Researcher: The target is NADH dehydrogenase subunit E from Alphaproteobacteria, possibly just one domain of it. Its site is mostly helical, mixing hydrophobic and charged side chains.

The target sequence is: MRFIVIAITGLSLMAAPAMAKPPLREVAVIDDALLDLGIADRIRKTCPTISARMLKAVSYVWDLKAQARALGYSEAEIEAYVDSEAEKDRMRARGRAFFKAKGVDTSDPQSYCALGRAEIQKSSRIGSLLKAK

The starting binder is a nanobody: QLQLVESGGGLVQAGGSLRLSCTASGFSGPMGWFRQGPGKEREFVASISGFGGRTYYADSVKGRFTISRDNAKNTLYLQMNSLKSEDTAVYYCAALVFPSGGYYDDEDAYDYWGKGTRVTVSS

Co-folded model of the target and the binder:
């Protein structure tokens, strides 16, 4: 009984496409962290009874930059992400969507206070950057 | 508490140069220079980002002023060349903690301010 069928499957010489790093706006861990910082900033500037934890905010920004560098992004790539007018406009739109989803009345500073107190009470990332006066 | 201390102000002849310094202990985020002339509102002069060092200038100072920083010395600089009498002002150093929230030419985006250094440009 003689049976040898060696199917030599041809090696598929598919060159893997060179995968560029995604732009930072597509890196959810970074983009969501920056959004939370922007939300905290809007709350502390709008609500007269909530202040920012400034030293925590400085540390938070340093940690976010360090995390982006650890993911392989250069200083120039981080600057382009944080500083461009298009990325700032996109981040502002994300912030507006968050406030709308939370039922914030943007014409009423006190609705920002209610949100800010809720974030502090539940110890969210946003709330960790804030304190009630 | 972040402290900003300006220095290098003084009296200078029109067409002269001056270099302002601002020490900012341990801060590497965005920083800027603002100025307030006699009887005027405070206005933007120049800023530098904290990440890649990208710079921004008011139109009135472009080509004459240069903002820079030395992170090893924790020092922000403003090199002022071709000074005019209109440049007479108190110059303020400022630091921006929340980079996602504002534009670098908006004084309301800045959280820490120095006490200022006076620059007088005589004719």
């Amino acid at each position: 009984m003689r049976f040898i069928v060696i199917a030599i499957t041809g090696l598929s010489l598919m060159a893997a496409p060179a995968m560029a790093k995604p732009p930072l706006r597509e890196v959810a861990v970074i983009d969501d962290a920056l959004l939370d910082l922007g939300i905290a900033d809007r709350i502390r500037k709008t609500c007269p009874t909530i202040s920012a934890r400034m030293l925590k905010a400085v540390s938070y920004v340093w940690d976010l930059k360090a995390q982006a560098r650890a993911l392989g992004y250069s200083e120039a790539e981080i600057e382009a992400y944080v500083d461009s007018e298009a990325e700032k406009d996109r981040m502002r739109a994300r912030g507006r969507a968050f406030f709308k989803a939370k039922g914030v009345d943007t014409s009423d500073p006190q609705s920002y206070c209610a949100l800010g107190r809720a974030e502090i009470q539940k110890s969210s990332r946003i709330g960790s950057l804030l304190k009630a006066k | 508490q972040l402290q900003l201390v300006e220095s290098g102000g003084g009296l200078v002849q029109a067409g002269g140069s001056l270099r302002l310094s601002c020490t900012a202990s341990g801060f590497s985020g965005p920083m800027g220079w603002f100025r307030q002339g006699p009887g005027k509102e405070r206005e933007f002069v120049a800023s530098i980002s904290g990440f890649g060092g990208r710079t921004y200038y008011a139109d009135s100072v472009k080509g004459r002023f240069t903002i820079s920083r030395d992170n090893a010395k924790n020092t922000l600089y403003l090199q002022m060349n071709s000074l005019k009498s209109e440049d007479t002002a108190v110059y303020y150093c400022a630091a921006l903690v929340f980079p996602s929230g504002g534009y670098y030419d908006d004084e309301d985006a800045y959280d820490y301010w120095g006490k200022g250094t006076r620059v007088t440009v005589s004719s």

Modeller: All structures and binding effects here are model predictions, so experiments might show something different. Numbering runs sequentially along each chain, without an antibody scheme. Each candidate carries binder mutations and is compared with the parent sequence, the best design so far.

Researcher: G50→E/V97→R/F98→E: keep or toss, binding-wise?

Modeller: Toss; predicted binding is far worse. In the parent, binder V97 and F98 cover target M54 and A57, with F98 also reaching L37. The candidate has no reliable pose. Burying charges there is probably costly, though no mutation is isolated.

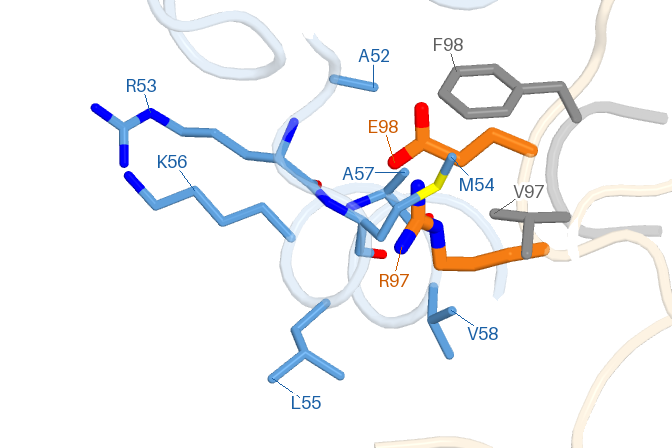
F98→E and V97→R are overlaid on the parent's pose near target M54, A57 and V58, with old side chains gray, new ones orange and target residues blue. Only one of the repeated predictions is pictured each time, with dashes for its possible hydrogen bonds; a bond that most other predictions lack is treated as absent in the text.

Researcher: Is F51→D/P99→F bad news for binding?

Modeller: Yes, very bad news in the prediction. Binder F51 originally lies against target K65, I78, E79 and V82, and binder P99 against V61 and V82. No convincing placement remains. Aspartate may repel target E79, while phenylalanine may crowd proline's space or reshape the loop.

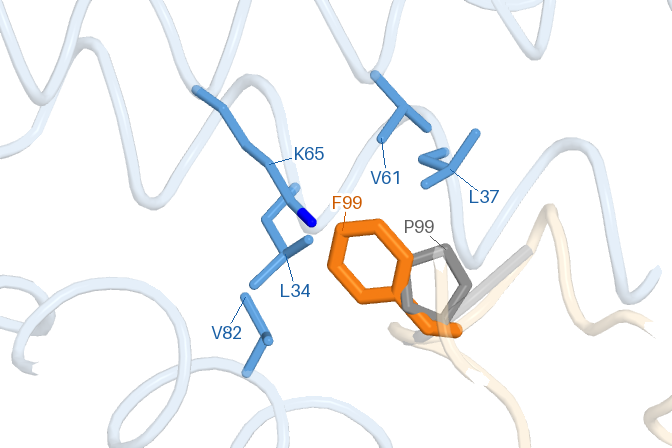
P99→F is shown near target L37, V61 and V82.

Researcher: Does L96→R help or hurt?

Modeller: Neither, as modelled, so the parent stays. Binder L96 has no consistent target contact, and arginine puts a positive charge near target K88. Binder Y103 gains contact with target E85, perhaps offsetting that repulsion.

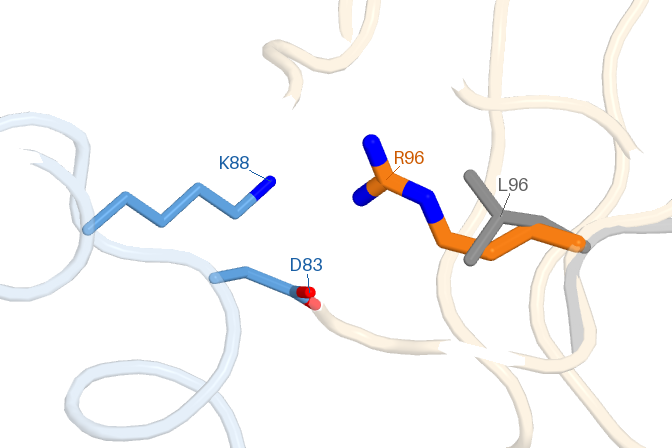
L96→R is shown with target D83 and K88.

Researcher: Will R54→Y/Y112→W let the binder engage the target more strongly?

Modeller: Yes, more strongly by prediction, and this becomes the parent sequence. At binder position 54, tyrosine loses a backbone hydrogen bond to target E79 but rests against E79 and A80. Tryptophan extends position 112's reach from target M54 to L55 and V58. Binder G50, F51 and G53 also gain backbone hydrogen bonds to target E79. Either mutation could be responsible.

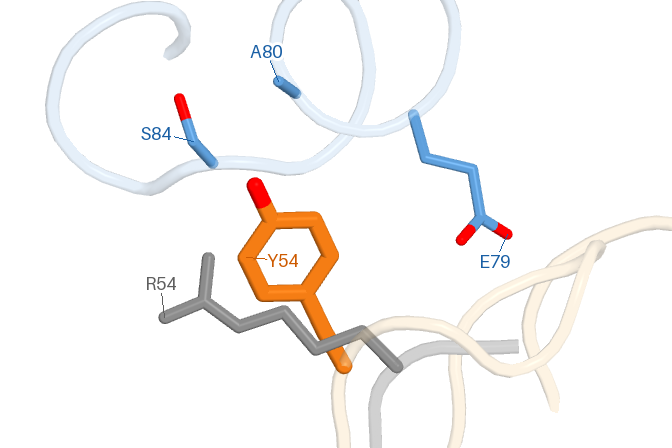
R54→Y is shown with target E79, A80 and S84.

Researcher: If G50→L/Y54→R/D108→S were the only difference from that parent, would binding remain the same?

Modeller: No, it is predicted to increase, and all three carry forward. Binder L50 trades glycine's backbone bond to target E79 for packing against K65. The restored arginine leaves target E79 and A80 for a salt bridge with D83. Binder S108 makes a backbone hydrogen bond to target K45, which aspartate only grazed. Their contributions cannot be separated.

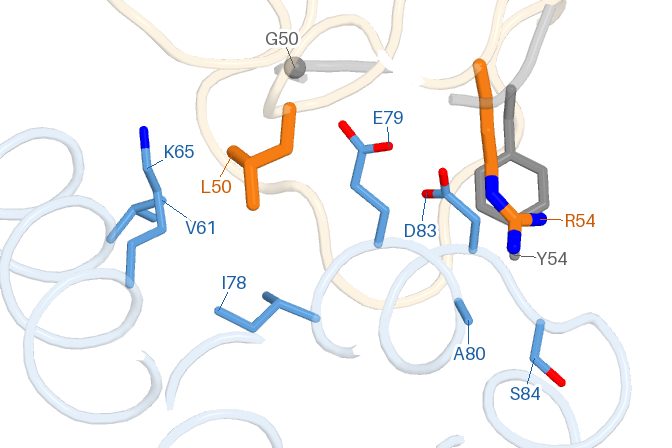
Y54→R and G50→L are shown with target K65, E79 and D83.

Researcher: L50→N/Y104→A: keep or toss?

Modeller: Toss; computed binding worsens. Asparagine hydrogen-bonds to target K65 in place of leucine's packing, while alanine gives up tyrosine's hydrogen bond and packing with target D83. The new polar contact apparently does not repay those losses.

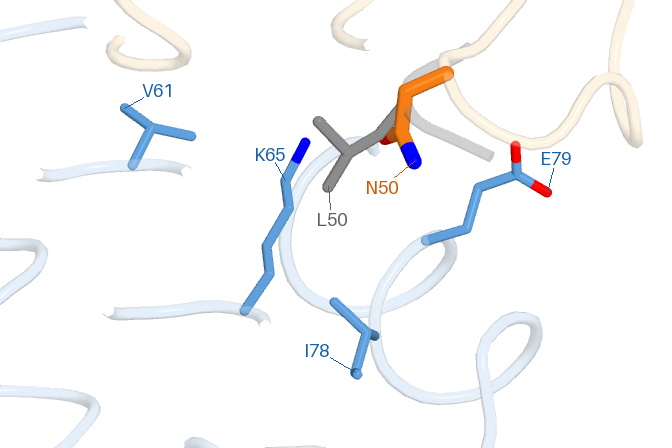
L50→N is shown with target V61, K65 and E79.

Researcher: Is S28→A/Y104→S/W112→Y bad news for binding?

Modeller: Yes, the predicted loss is large. Binder position 28 loses its hydrogen bonding to target K65, and position 104 lets go of target D83. Where tryptophan covered target M54 and V58, tyrosine only brushes M54. The pose also shifts, making individual effects hard to assign.

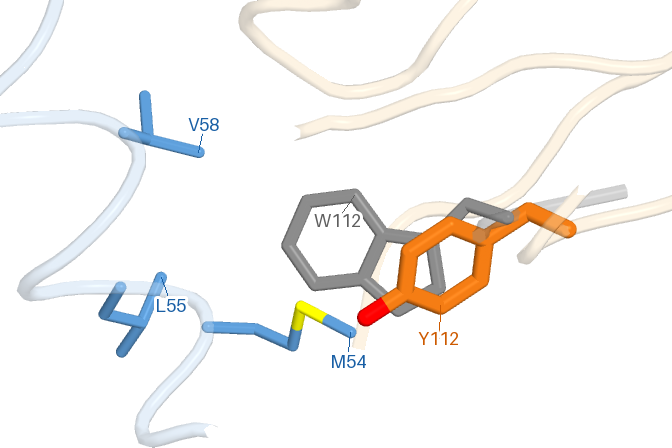
W112→Y is shown with target M54, L55 and V58.

Researcher: Does L50→E/P99→L/A109→D help or hurt?

Modeller: Neither, by prediction, so the parent stands. Binder E50 keeps leucine's contact with target K65 and adds a salt bridge. Binder D109 pairs with target K45, which alanine hardly reached, and L99 meets target L37 and V61 as proline did. However, binder F51 loses target K65 and I78, which may cancel the gains.

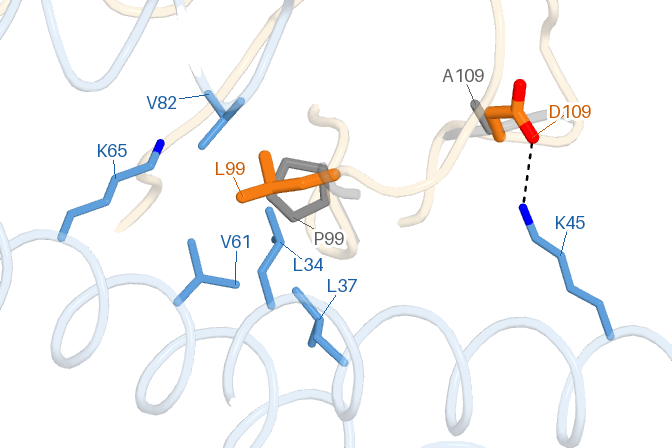
P99→L and A109→D are shown with target L37, K45 and V61.

Researcher: Will W112→Y alone let the binder engage more strongly?

Modeller: Yes, more strongly in the model, making this the parent sequence. Tyrosine keeps target M54 but loses V58, and binder S100 moves its hydrogen bond from the backbone of target G38 to that of L34. These contacts do not clearly explain the gain. The result does suggest that the earlier candidate containing W112→Y suffers from S28→A, Y104→S or the combination.

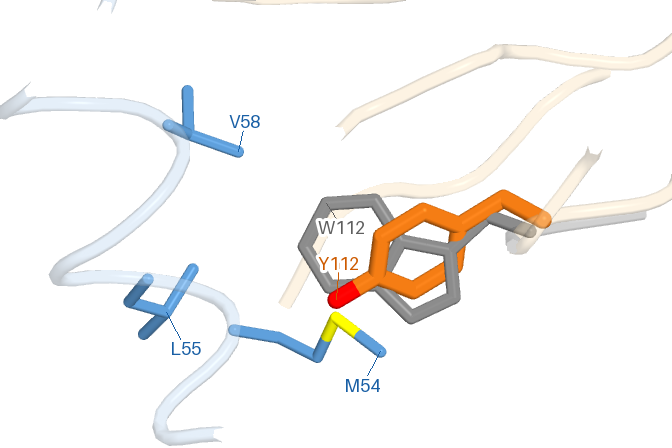
W112→Y is shown beside target M54, L55 and V58.

Researcher: With F98→T as the only difference, would binding remain the same?

Modeller: No, predicted binding falls sharply. Binder F98 spans target L37, D41, R44, A52, M54 and A57, whereas threonine reaches only L37 and D41. Neighbouring binder residues 99 to 101 lose contacts too, suggesting that the ring both fills this pocket and steadies the loop.

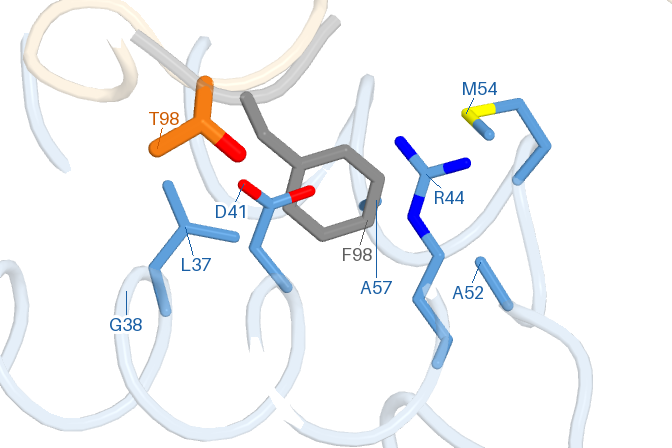
F98→T is shown with target L37, D41, R44, A52, M54 and A57.

Researcher: S28→T/F98→T/D111→Y: keep or toss?

Modeller: Toss; modelled binding is far worse, with no dependable pose. In the parent, binder S28 hydrogen-bonds to target K65, and binder D111 forms a salt bridge with target R44 that tyrosine cannot make. F98→T is already damaging alone, so the cost of the others is unclear.

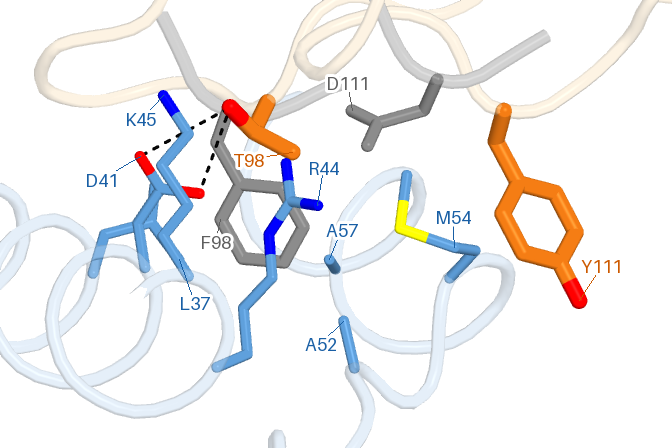
F98→T and D111→Y are shown with target D41, R44 and M54.

Researcher: Is F51→H/F98→Y bad news for binding?

Modeller: Yes, binding is expected to be much weaker. Histidine gains a hydrogen bond to target E75 but loses phenylalanine's packing against K65 and I78. Tyrosine retains most of binder F98's contacts, except target A52. Both sites may prefer a nonpolar ring, although either mutation could dominate.

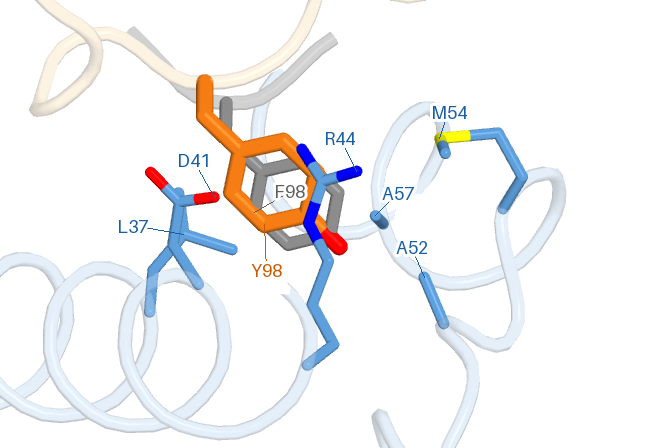
F98→Y is shown with target L37, R44, A52 and M54.

Researcher: Does G53→A/F98→L/G101→A help or hurt?

Modeller: It hurts predicted binding badly. Binder position 53 keeps its backbone bond to target E79, but position 101 loses its own to target R92. Leucine at 98, like threonine, reaches only target L37 and D41. Hydrophobicity without the ring's shape may be insufficient, though the alanines could contribute.

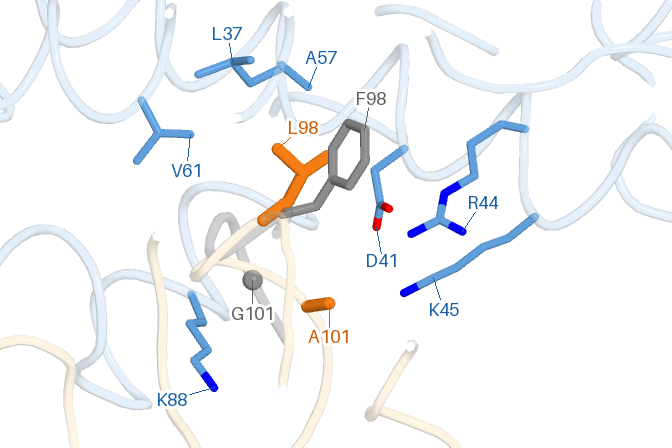
F98→L and G101→A are shown with target L37, D41, K45 and K88.

Researcher: Will G102→D let the binder engage more strongly?

Modeller: No, about as strongly in the prediction, and it is not carried forward. The backbone hydrogen bond to target K88 survives, plausibly because it needs no particular side chain. Aspartate sits near the like-charged target D41 without an evident net penalty.

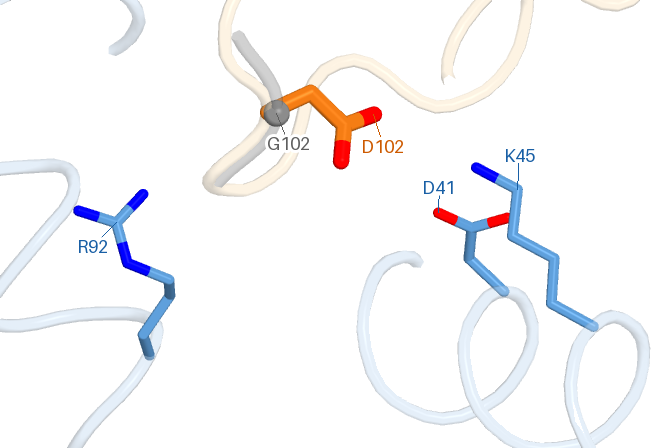
G102→D is shown with target D41, K45 and R92.

Researcher: If only F51→K/S100→Y/Y103→D differed from the parent, would binding remain the same?

Modeller: No, computed binding drops steeply. Lysine keeps target E75 but loses the ring's other packing and brings positive charge near target K65. Binder Y100 adds contacts with target V82, K88 and M91. Binder D103 exchanges tyrosine's hold on target R92 for a salt bridge with K88, close to negative E85. Lost packing and repulsion probably outweigh the additions.

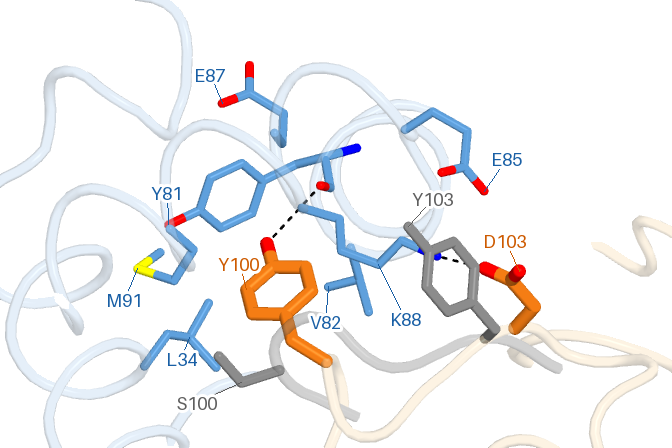
S100→Y and Y103→D are shown with target L34, E85, K88 and M91.

Researcher: F98→H/Y103→N/Y104→F: keep or toss?

Modeller: Toss; predicted binding is far poorer. With no trustworthy pose, only the parent's contacts offer clues. Histidine is smaller and more polar than binder F98, asparagine lacks the ring that lies against target R92, and phenylalanine lacks the hydroxyl that likely bonds to target D83.

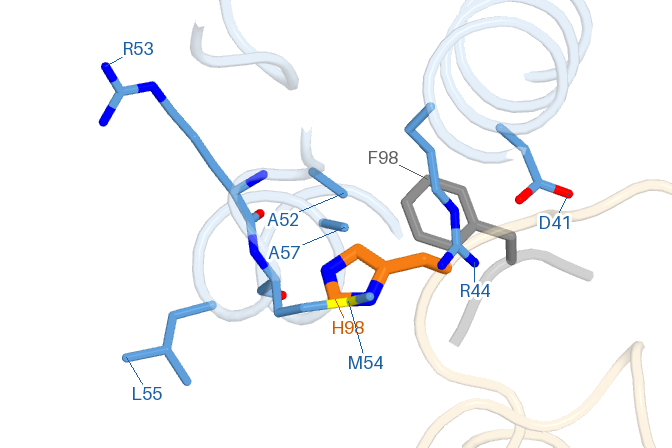
F98→H is overlaid on the parent's pose near target D41, R44, M54 and A57.

Researcher: Is F27→S bad news for binding?

Modeller: Yes, very bad news as modelled. Binder F27 rests against target V58, whereas serine contacts W62 instead. Binder S28 loses its hydrogen bonding to target K65, and binder F98 loses target M54. The ring at 27 may therefore help position other parts of the interface.

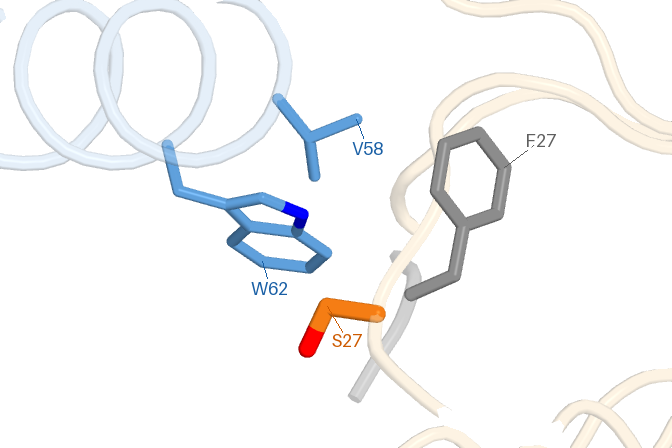
F27→S is shown with target V58 and W62.

Researcher: Which design comes out best overall?

Modeller: It is the parent sequence established by W112→Y alone: QLQLVESGGGLVQAGGSLRLSCTASGFSGPMGWFRQGPGKEREFVASISLFGGRTYYADSVKGRFTISRDNAKNTLYLQMNSLKSEDTAVYYCAALVFPSGGYYDDESAYDYWGKGTRVTVSS

Positions 54 and 112 are back to their starting residues, leaving G50→L/D108→S as the net change. Its predicted binding is far better than the starting design's, and its interface is modelled with confidence.

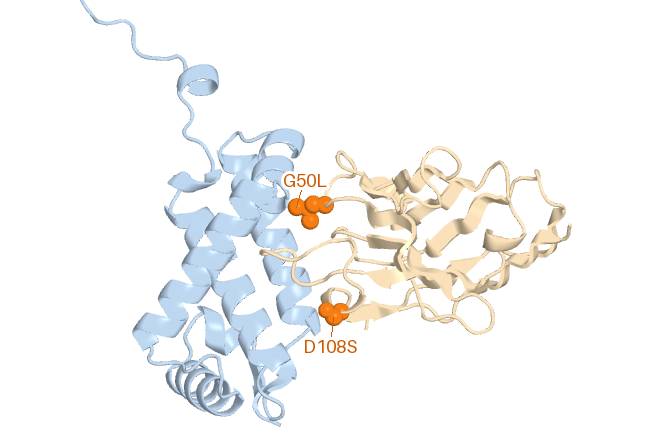
The final complex shows the target in pale blue and the binder in pale orange, with G50→L and D108→S as orange spheres.

Researcher: What does this target want from a binder?

Modeller: The predictions favor phenylalanine at binder position 98, in the pocket around target L37, M54 and A57, and at position 27, against target V58. Single mutations support both. Binder F51, against target K65 and I78, also looks important, though that evidence comes from combined mutations. Binder V97, P99 and Y112 complete the hydrophobic surface, with tyrosine preferred over tryptophan at 112.

Around that core, the favored design pairs binder L50 and S28 with target K65, and the backbone of binder S108 with target K45. Binder S49 and the backbone of residues 51 to 53 hydrogen-bond to target E79. Binder Y104 bonds to target D83, binder residues 101 to 103 engage target K88 and R92, and acidic binder D111 meets target R44.

The predictions argue against smaller or more polar residues at binder positions 27 and 98 and, less directly, against charge at 51 or 97 and shortening Y104. Added salt bridges or hydrogen bonds bring no predicted gain in candidates that also give up the packing of these rings.